# A nanobody against the aromatic face of a DUF3850 protein

The surface this nanobody covers, on a bacterial DUF3850 domain-containing protein, is rich in aromatic rings. It spans part of a helix, neighbouring strands and the loops beside them, with charged side chains along one edge.

Target sequence: MSRQHHYLKCETEYFQAIECGEKKFEFRKNDRNFTEYDMVYLVETVQEIETGRTLPALEIKYILYGPAFGLPEEYCIFNW

Starting nanobody: EVQLVESGGGLVQAGGSLRLSCVASGITISLHLMAWYRQPPGNERDWVATIAEGLLFYADSVKGRFTVSRDNAKNTLYLQMNSLEPEDTATYYCWDLFHNIWGQGTLVTVSS

Predicted structure:
């Protein structure tokens, strides 16, 4: 299975928290079939408008698929 | 150090309302998956509700009666419980997924 590359919009509050290391997980609807070893490129937005900043690629190292912890089946949590 | 402290529990008659609070320190609750669980006397903890980045999920048994909210300035998670029933009697806990941290719990007793 080949590694996928995902460009994901990320609102500035969460983007900056990831940038500084305070936030180490992403919570997302699994509409892209995220898997381990996929690469994620977080694109900063403010009210859905891109600021022009993108974080360096993050490799998914662990992913938890719903249902779990009250998350529905269509959601996942991953980290890098 | 991460801490969660629940409060607001008490004795209330069926049909009544209570608002529980969970004050967090050492984490920013808006950045985390937070949940409410409850443990009825003599039973296991049951999931009640989850808040994750503005999305809200509720157990079927509490939908329409319970509402989760948060106050980011106070770093506090709330559970508004309306139309309480005796079956809602439990110790209520807030929980932080990222650190796997639980509060001490707050007892809610609903009398008929």
């Amino acid at each position: 299975m080949s590694r996928q590359h995902h460009y994901l919009k990320c609102e500035t509050e969460y983007f900056q928290a990831i940038e500084c290391g305070e936030k180490k997980f992403e919570f997302r609807k699994n509409d892209r079939n995220f898997t381990e070893y996929d690469m994620v490129y977080l694109v900063e937005t403010v009210q859905e408008i891109e600021t022009g900043r993108t974080l360096p690629a993050l490799e998914i190292k662990y992913i938890l698929y719903g249902p779990a912890f009250g998350l529905p089946e269509e959601y996942c949590i991953f980290n890098w | 150090e991460v801490q969660l402290v629940e409060s607001g529990g008490g004795l209330v008659q069926a049909g009544g309302s209570l608002r529980l609070s969970c004050v967090a320190s050492g984490i920013t609750i808006s950045l985390h998956l937070m949940a409410w669980y409850r443990q009825p006397p003599g039973n296991e903890r049951d999931w009640v509700a989850t808040i994750a980045e503005g999305l809200l999920f509720y157990a079927d048994s509490v939908k329409g009666r319970f509402t989760v909210s948060r106050d980011n300035a106070k770093n506090t998670l709330y559970l508004q419980m309306n139309s309480l029933e005796p079956e809602d009697t439990a110790t209520y806990y807030c929980w932080d997924l990222f650190h796997n941290i639980w509060g001490q719990g707050t007892l809610v007793t609903v009398s008929s």

Numbering is sequential along each chain, not by an antibody scheme. The binder's CDR1 reaches target Tyr14, Ala17 and Glu22, CDR2 lies across target Phe27 and Tyr75, and CDR3 meets target Phe25 and Phe69.

All structures here are computed, and every statement about binding is a prediction drawn from them, not a measurement. Each step makes substitutions in the template, the best design so far, and is judged against it.

## CDR1 and CDR2, from the helix to Tyr75

Phe57Leu appears highly detrimental to predicted binding. The binder's Phe57, in CDR2, rests against target Phe27, Pro72 and Tyr75. Leucine keeps the hydrophobic character but gives up the broad, flat ring, which may be what this patch needs. The variant yields no reliable model of the complex, and the starting design remains the template.

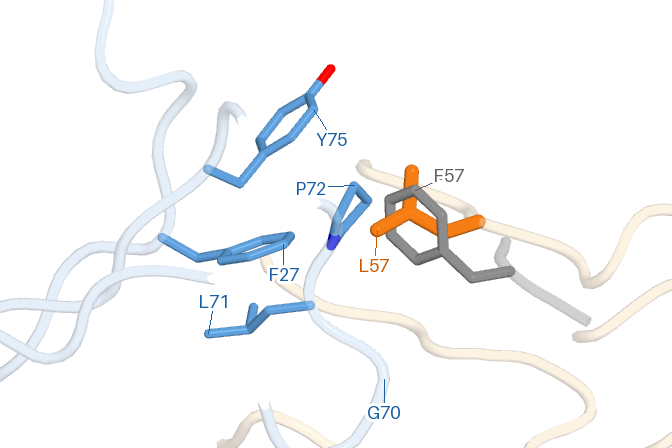
Phe57Leu near target Phe27, Pro72 and Tyr75, with the old side chain in gray, the new one in orange and target residues in blue. Throughout, dashed lines are the polar contacts of just the one model drawn; some don't hold up in repeat predictions, and the text doesn't count them.

Once Leu31Tyr and Leu33Ile are made together, the binder is expected to grip about as tightly as the template. Binder residue 31 keeps target Tyr14 and Ala17 while trading Glu22 for Lys23, and residue 33 moves from target Leu71 to Phe27 and Ile77. The binder's Thr28 loses its hydrogen bond to target Glu22, while CDR2 adds some packing. Gains and losses may cancel, and neither substitution is kept.

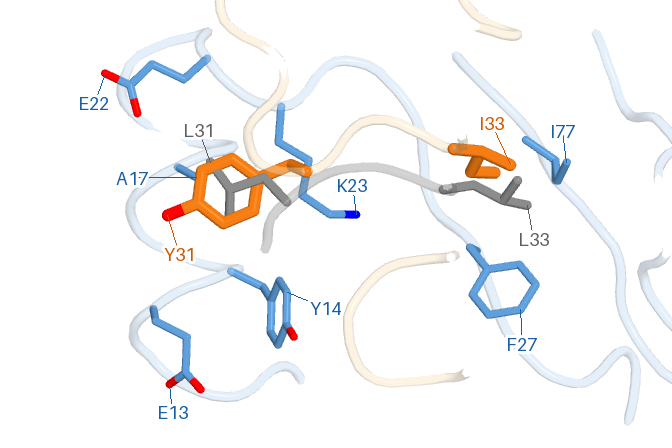
Leu31Tyr and Leu33Ile with target Tyr14, Ala17, Lys23, Phe27 and Ile77.

Binding-wise, the Thr28Asn variant is predicted to be essentially unchanged. The binder's threonine hydrogen-bonds to target Glu22, whereas asparagine only grazes it, and CDR2 contacts around target Phe27 reshuffle. The bond seems dispensable, at least with another polar residue in place. The template keeps Thr28.

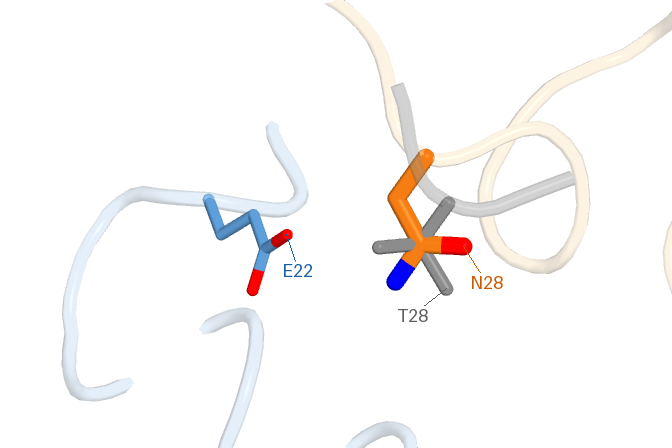
Thr28Asn beside target Glu22.

Phe57Tyr appears very damaging to predicted binding. The ring that lay against target Phe27, Pro72 and Tyr75 merely gains a hydroxyl, yet the binder can no longer be placed with confidence. Perhaps the hydroxyl has no room or no polar partner. Phe57 stays.

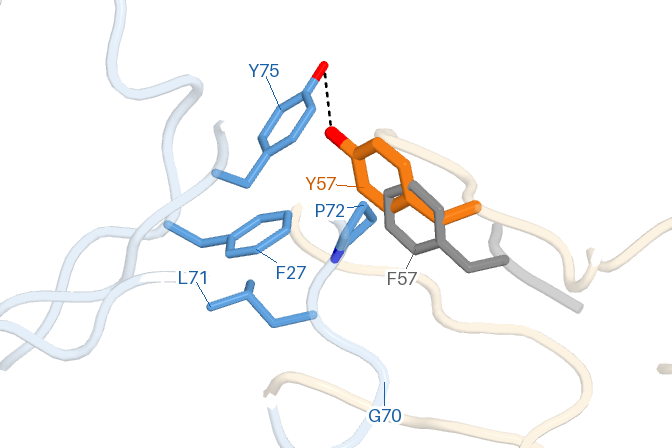
Phe57Tyr among target Phe27, Leu71, Pro72 and Tyr75.

With Glu53Phe, the binder is expected to hold the target far more loosely. Its Glu53 packs against target Tyr14 and forms a salt bridge with target Lys23, although the like-charged target Glu26 is close. Phenylalanine removes both attraction and repulsion while adding bulk, and no dependable pose emerges. The salt bridge may be worth more than the repulsion costs, so far as this variant can tell. Glu53 is retained.

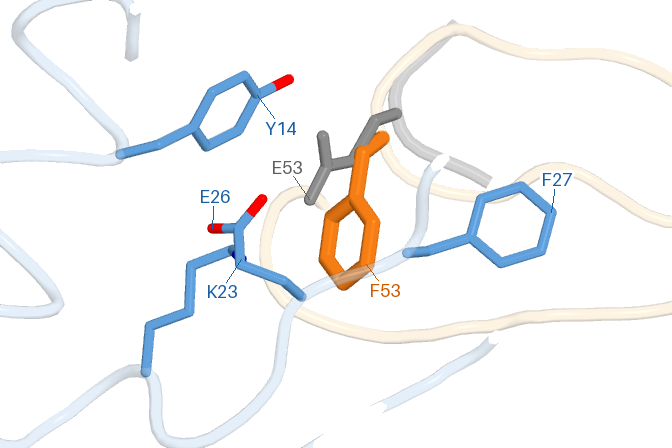
Glu53Phe near target Tyr14, Lys23 and Glu26.

In predicted binding, the variant combining Ala52Phe and Leu55Arg is severely impaired. Both original binder residues touch target Phe27, and Leu55 also meets target Tyr75. Enlarging both could crowd this surface, but with no credible complex to inspect, neither can be singled out. The pair is dropped.

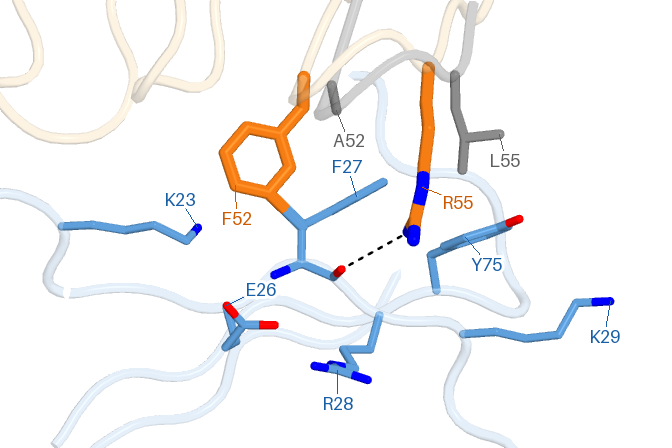
Ala52Phe and Leu55Arg around target Phe27 and Tyr75.

Thr50Gln together with Ala52Ile appears strongly detrimental to predicted binding. In the template, binder Thr50 hydrogen-bonds to the backbone of target Phe69, and binder Ala52 sits against target Phe27. Glutamine's longer reach might spoil that bond, or isoleucine might be too bulky. The pose is too uncertain to say, and the template stands.

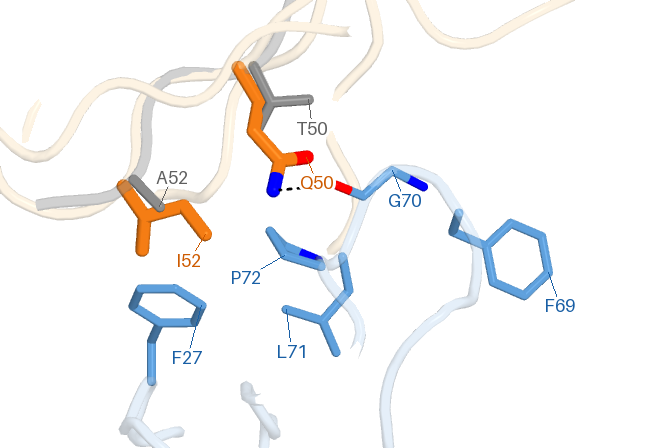
Thr50Gln and Ala52Ile with target Phe27, Phe69 and Gly70.

## The patch around Phe69, Leu71 and Ile77

Once Leu97Tyr is made, the binder is predicted to grip more tightly than the template. In CDR3, leucine reaches only target Phe69, while tyrosine extends to target Leu64 and Ile77 as well. Elsewhere, binder His32 picks up target Phe25, binder Leu33 gains target Ile77, and binder Phe57 gains target Leu71. The larger ring plausibly covers hydrophobic surface that leucine leaves open. This design becomes the template.

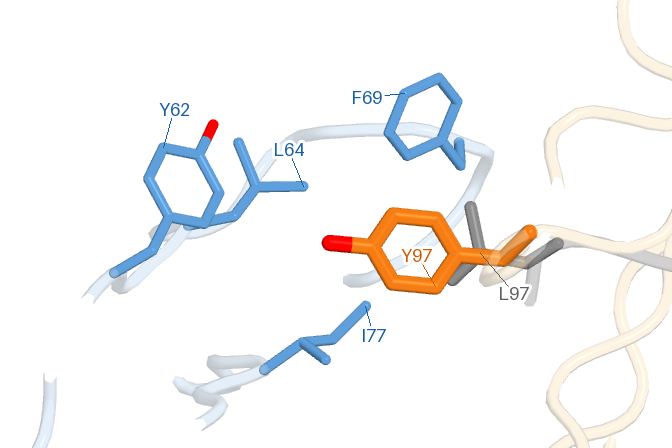
Leu97Tyr with target Leu64, Phe69 and Ile77.

As for binding, the Leu55Lys variant is computed to be about the same. Lysine lies against target Phe27 and Tyr75 just as leucine does, though binder His32 slips off target Phe25. Lysine's methylene chain can presumably supply the packing while its charge points toward solvent. Leu55 remains.

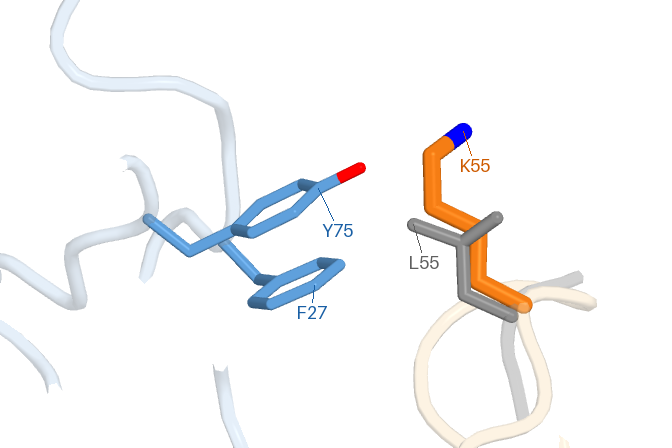
Leu55Lys beside target Phe27 and Tyr75.

Leu33Asn appears highly unfavorable for predicted binding. The binder's Leu33 nestles against target Leu71 and Ile77. Asparagine is similar in size, but its amide would be costly to bury among such hydrocarbon side chains. No trustworthy pose is found, and leucine stays.

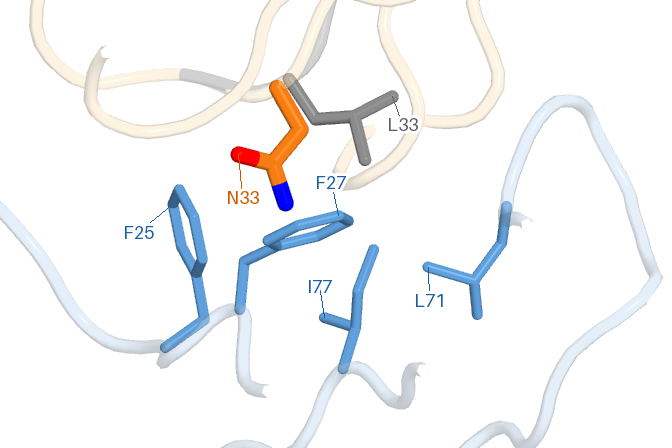
Leu33Asn near target Leu71 and Ile77.

With Thr50Ser in place, the modelled grip is far looser than the template's. Serine keeps the hydroxyl, but its hydrogen bond moves from the backbone of target Phe69 to that of Gly70. Binder Leu33 loses target Leu71 and Ile77, and binder His32 loses target Phe25. Threonine's methyl group may orient the hydroxyl and so help seat the neighbouring CDR1. Thr50 is kept.

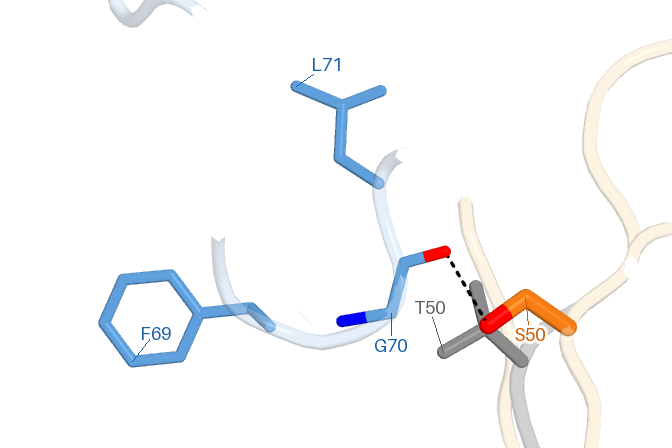
Thr50Ser beside target Phe69, Gly70 and Leu71.

Binding-wise, the Leu33Trp variant is predicted to be badly impaired. Tryptophan retains target Leu71 and Ile77 and adds Leu64 and Phe69, but binder Thr50 loses its backbone hydrogen bond and binder Phe57 lets go of target Leu71. The big ring probably wins its contacts by displacing its neighbours, so touching more of the target need not mean fitting it better. The substitution is discarded.

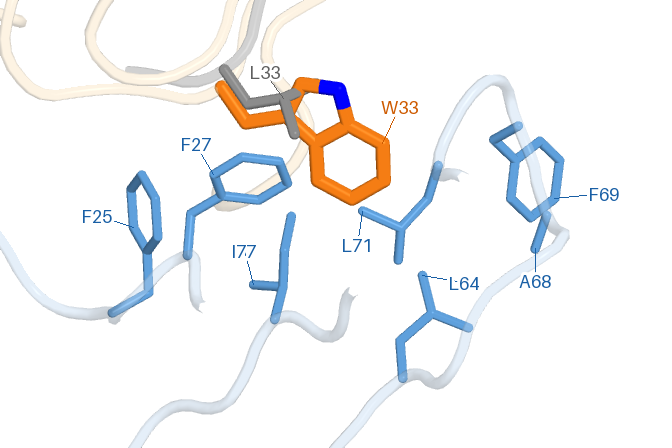
Leu33Trp among target Leu64, Phe69, Leu71 and Ile77.

## Phe25, Phe27 and their neighbours

Thr28Leu combined with Phe98Val appears very harmful to predicted binding. At binder position 28, leucine cannot hydrogen-bond to target Glu22 and hardly meets it. At position 98, valine keeps target Phe25 but loses Lys24, and binder Phe57 comes off target Leu71. Since asparagine gave up the Glu22 bond with little effect, that loss alone is an unconvincing explanation. The template is unchanged.

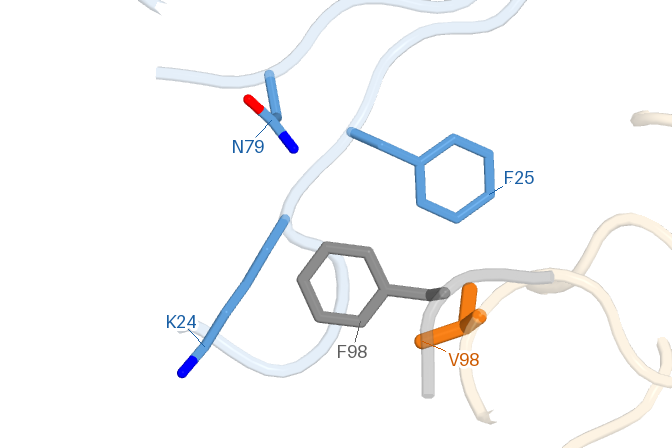
Phe98Val near target Lys24 and Phe25.

Once His32Ser is made, the binder is expected to hold the target more tightly. Histidine leans on target Phe25, while the smaller serine only brushes it, and binder Leu33 shifts from target Ile77 to Phe27. Removing bulk may let CDR1 settle more comfortably, though the contacts offer no clear explanation. Ser32 joins Tyr97 in the template.

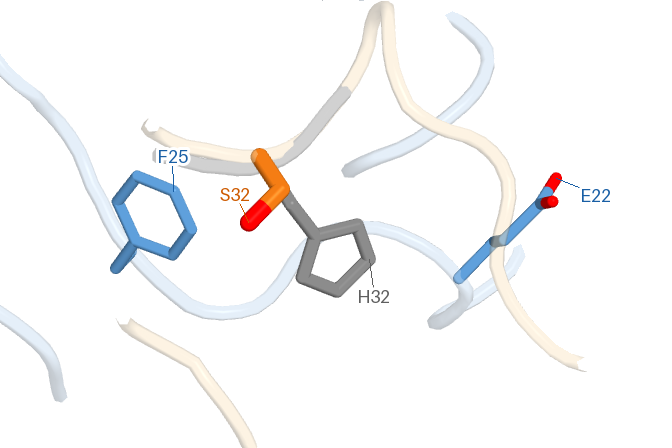
His32Ser near target Glu22 and Phe25.

For Ala52Ile on its own, predicted binding is about unchanged. Isoleucine keeps target Phe27 and adds Ile77, which binder Phe98 also gains. Meanwhile, binder Leu33 loses target Phe27 and binder Tyr97 loses target Ile77, so packing is mostly redistributed. This tolerance points to Thr50Gln as the problem in the earlier pair, although the template was different then. Ala52 stays.

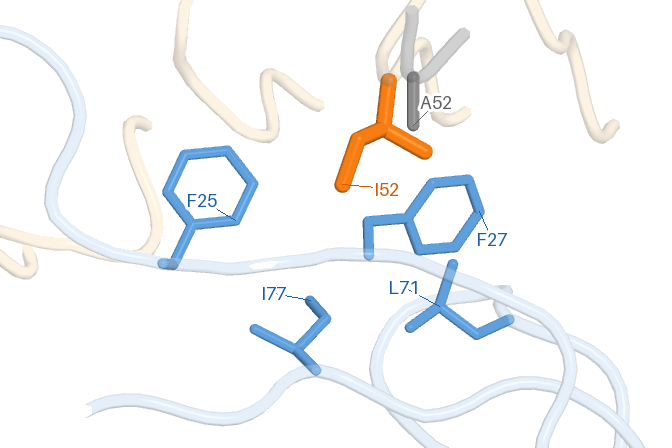
Ala52Ile with target Phe27 and Ile77.

Phe57Met appears severely detrimental to predicted binding. The binder's ring lies against target Pro72 and Tyr75 in this template, and with methionine the complex cannot be modelled convincingly. A flexible hydrophobic chain seems a poor stand-in for a rigid face. Phe57 is retained.

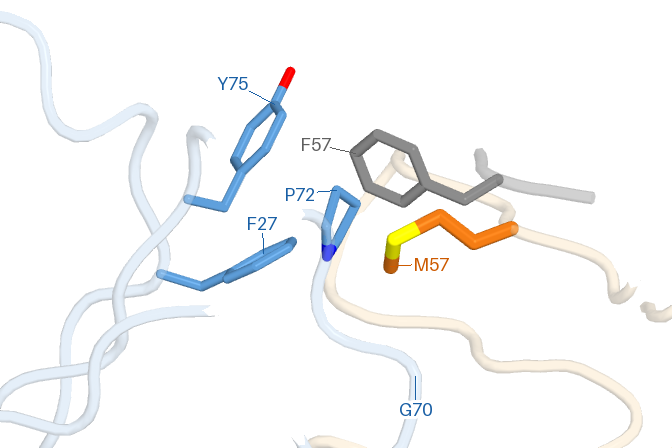
Phe57Met near target Pro72 and Tyr75.

With Ser30His and Phe98Val made together, the predicted grip is tighter than the template's. Binder Ser30 skims target Glu13 and Tyr14, and histidine skims only Tyr14. Valine meets target Phe25, as phenylalanine did. These contacts do not explain the gain, and neither substitution can claim it alone, but both enter the template. Valine's acceptability here casts suspicion on Thr28Leu in the earlier pair, albeit in a different background.

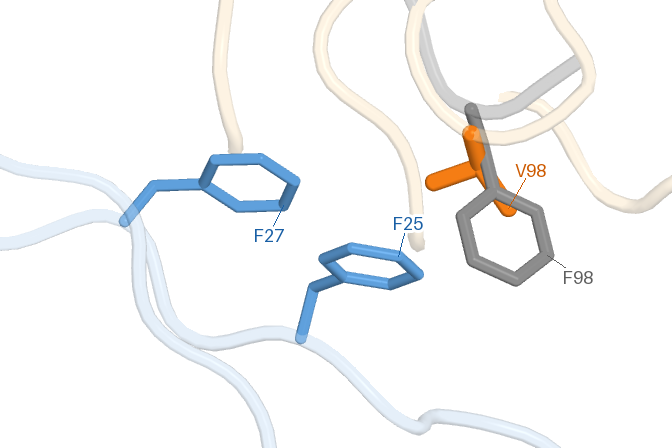
Phe98Val beside target Phe25 and Phe27.

In binding terms, the Phe57Ile variant is predicted to be greatly impaired. The binder's phenylalanine spans target Leu71, Pro72 and Tyr75, while isoleucine reaches only Pro72. CDR1 contacts shift too, including loss of the hydrogen bond from binder Thr28 to target Glu22. The branched side chain apparently cannot cover the ring's footprint, and the template stands.

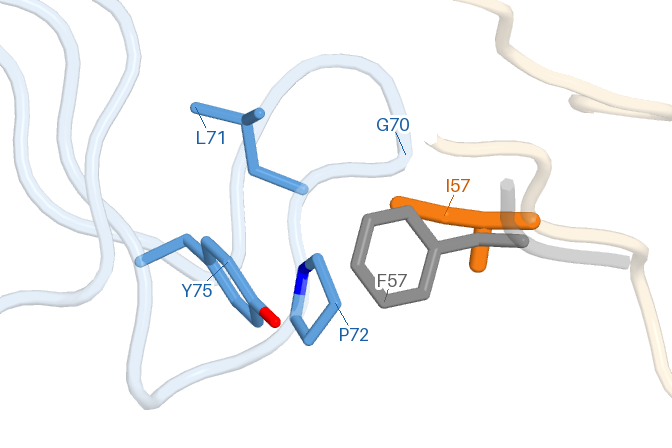
Phe57Ile with target Leu71, Pro72 and Tyr75.

## What this surface asks of a binder

The best design carries Ser30His, His32Ser, Leu97Tyr and Phe98Val. It has a confidently modelled interface and is predicted to bind far better than the starting nanobody.

Final nanobody: EVQLVESGGGLVQAGGSLRLSCVASGITIHLSLMAWYRQPPGNERDWVATIAEGLLFYADSVKGRFTVSRDNAKNTLYLQMNSLEPEDTATYYCWDYVHNIWGQGTLVTVSS

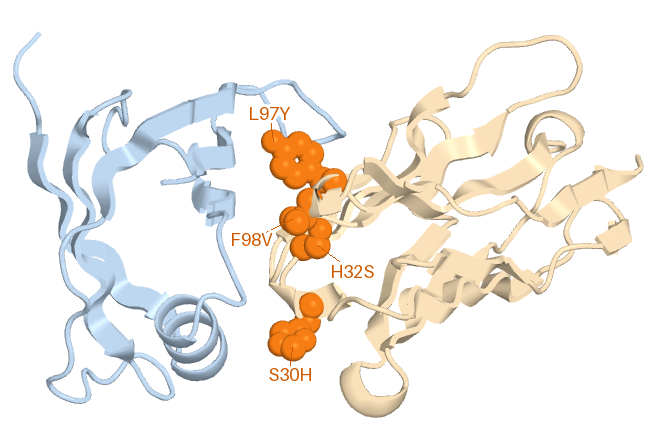
The whole final complex, with the target in pale blue, the binder in pale orange and side chains that differ from the start as orange spheres.

The predictions favor closely fitted hydrophobic packing, supported by well-placed polar groups. Binder position 57 wants phenylalanine against target Leu71, Pro72 and Tyr75, where leucine, isoleucine, methionine and even tyrosine all fare much worse. Position 97 prefers tyrosine to leucine, ending up against target Phe25, Phe69 and Ile77. Position 33 suits a medium aliphatic side chain near target Phe27 and Leu71. Among the polar binder residues, the models favor Thr50 bonded to the backbone of target Phe69, Glu53 paired with target Lys23, and a small serine at 32.

Other binder positions look more forgiving. Isoleucine at 52, lysine at 55 and asparagine at 28 each leave predicted binding about level, while His30 and Val98 are favored only as a pair. The models argue against asparagine or tryptophan at 33, serine at 50, phenylalanine at 53, and extra bulk that gains contacts by disturbing the rest of the interface.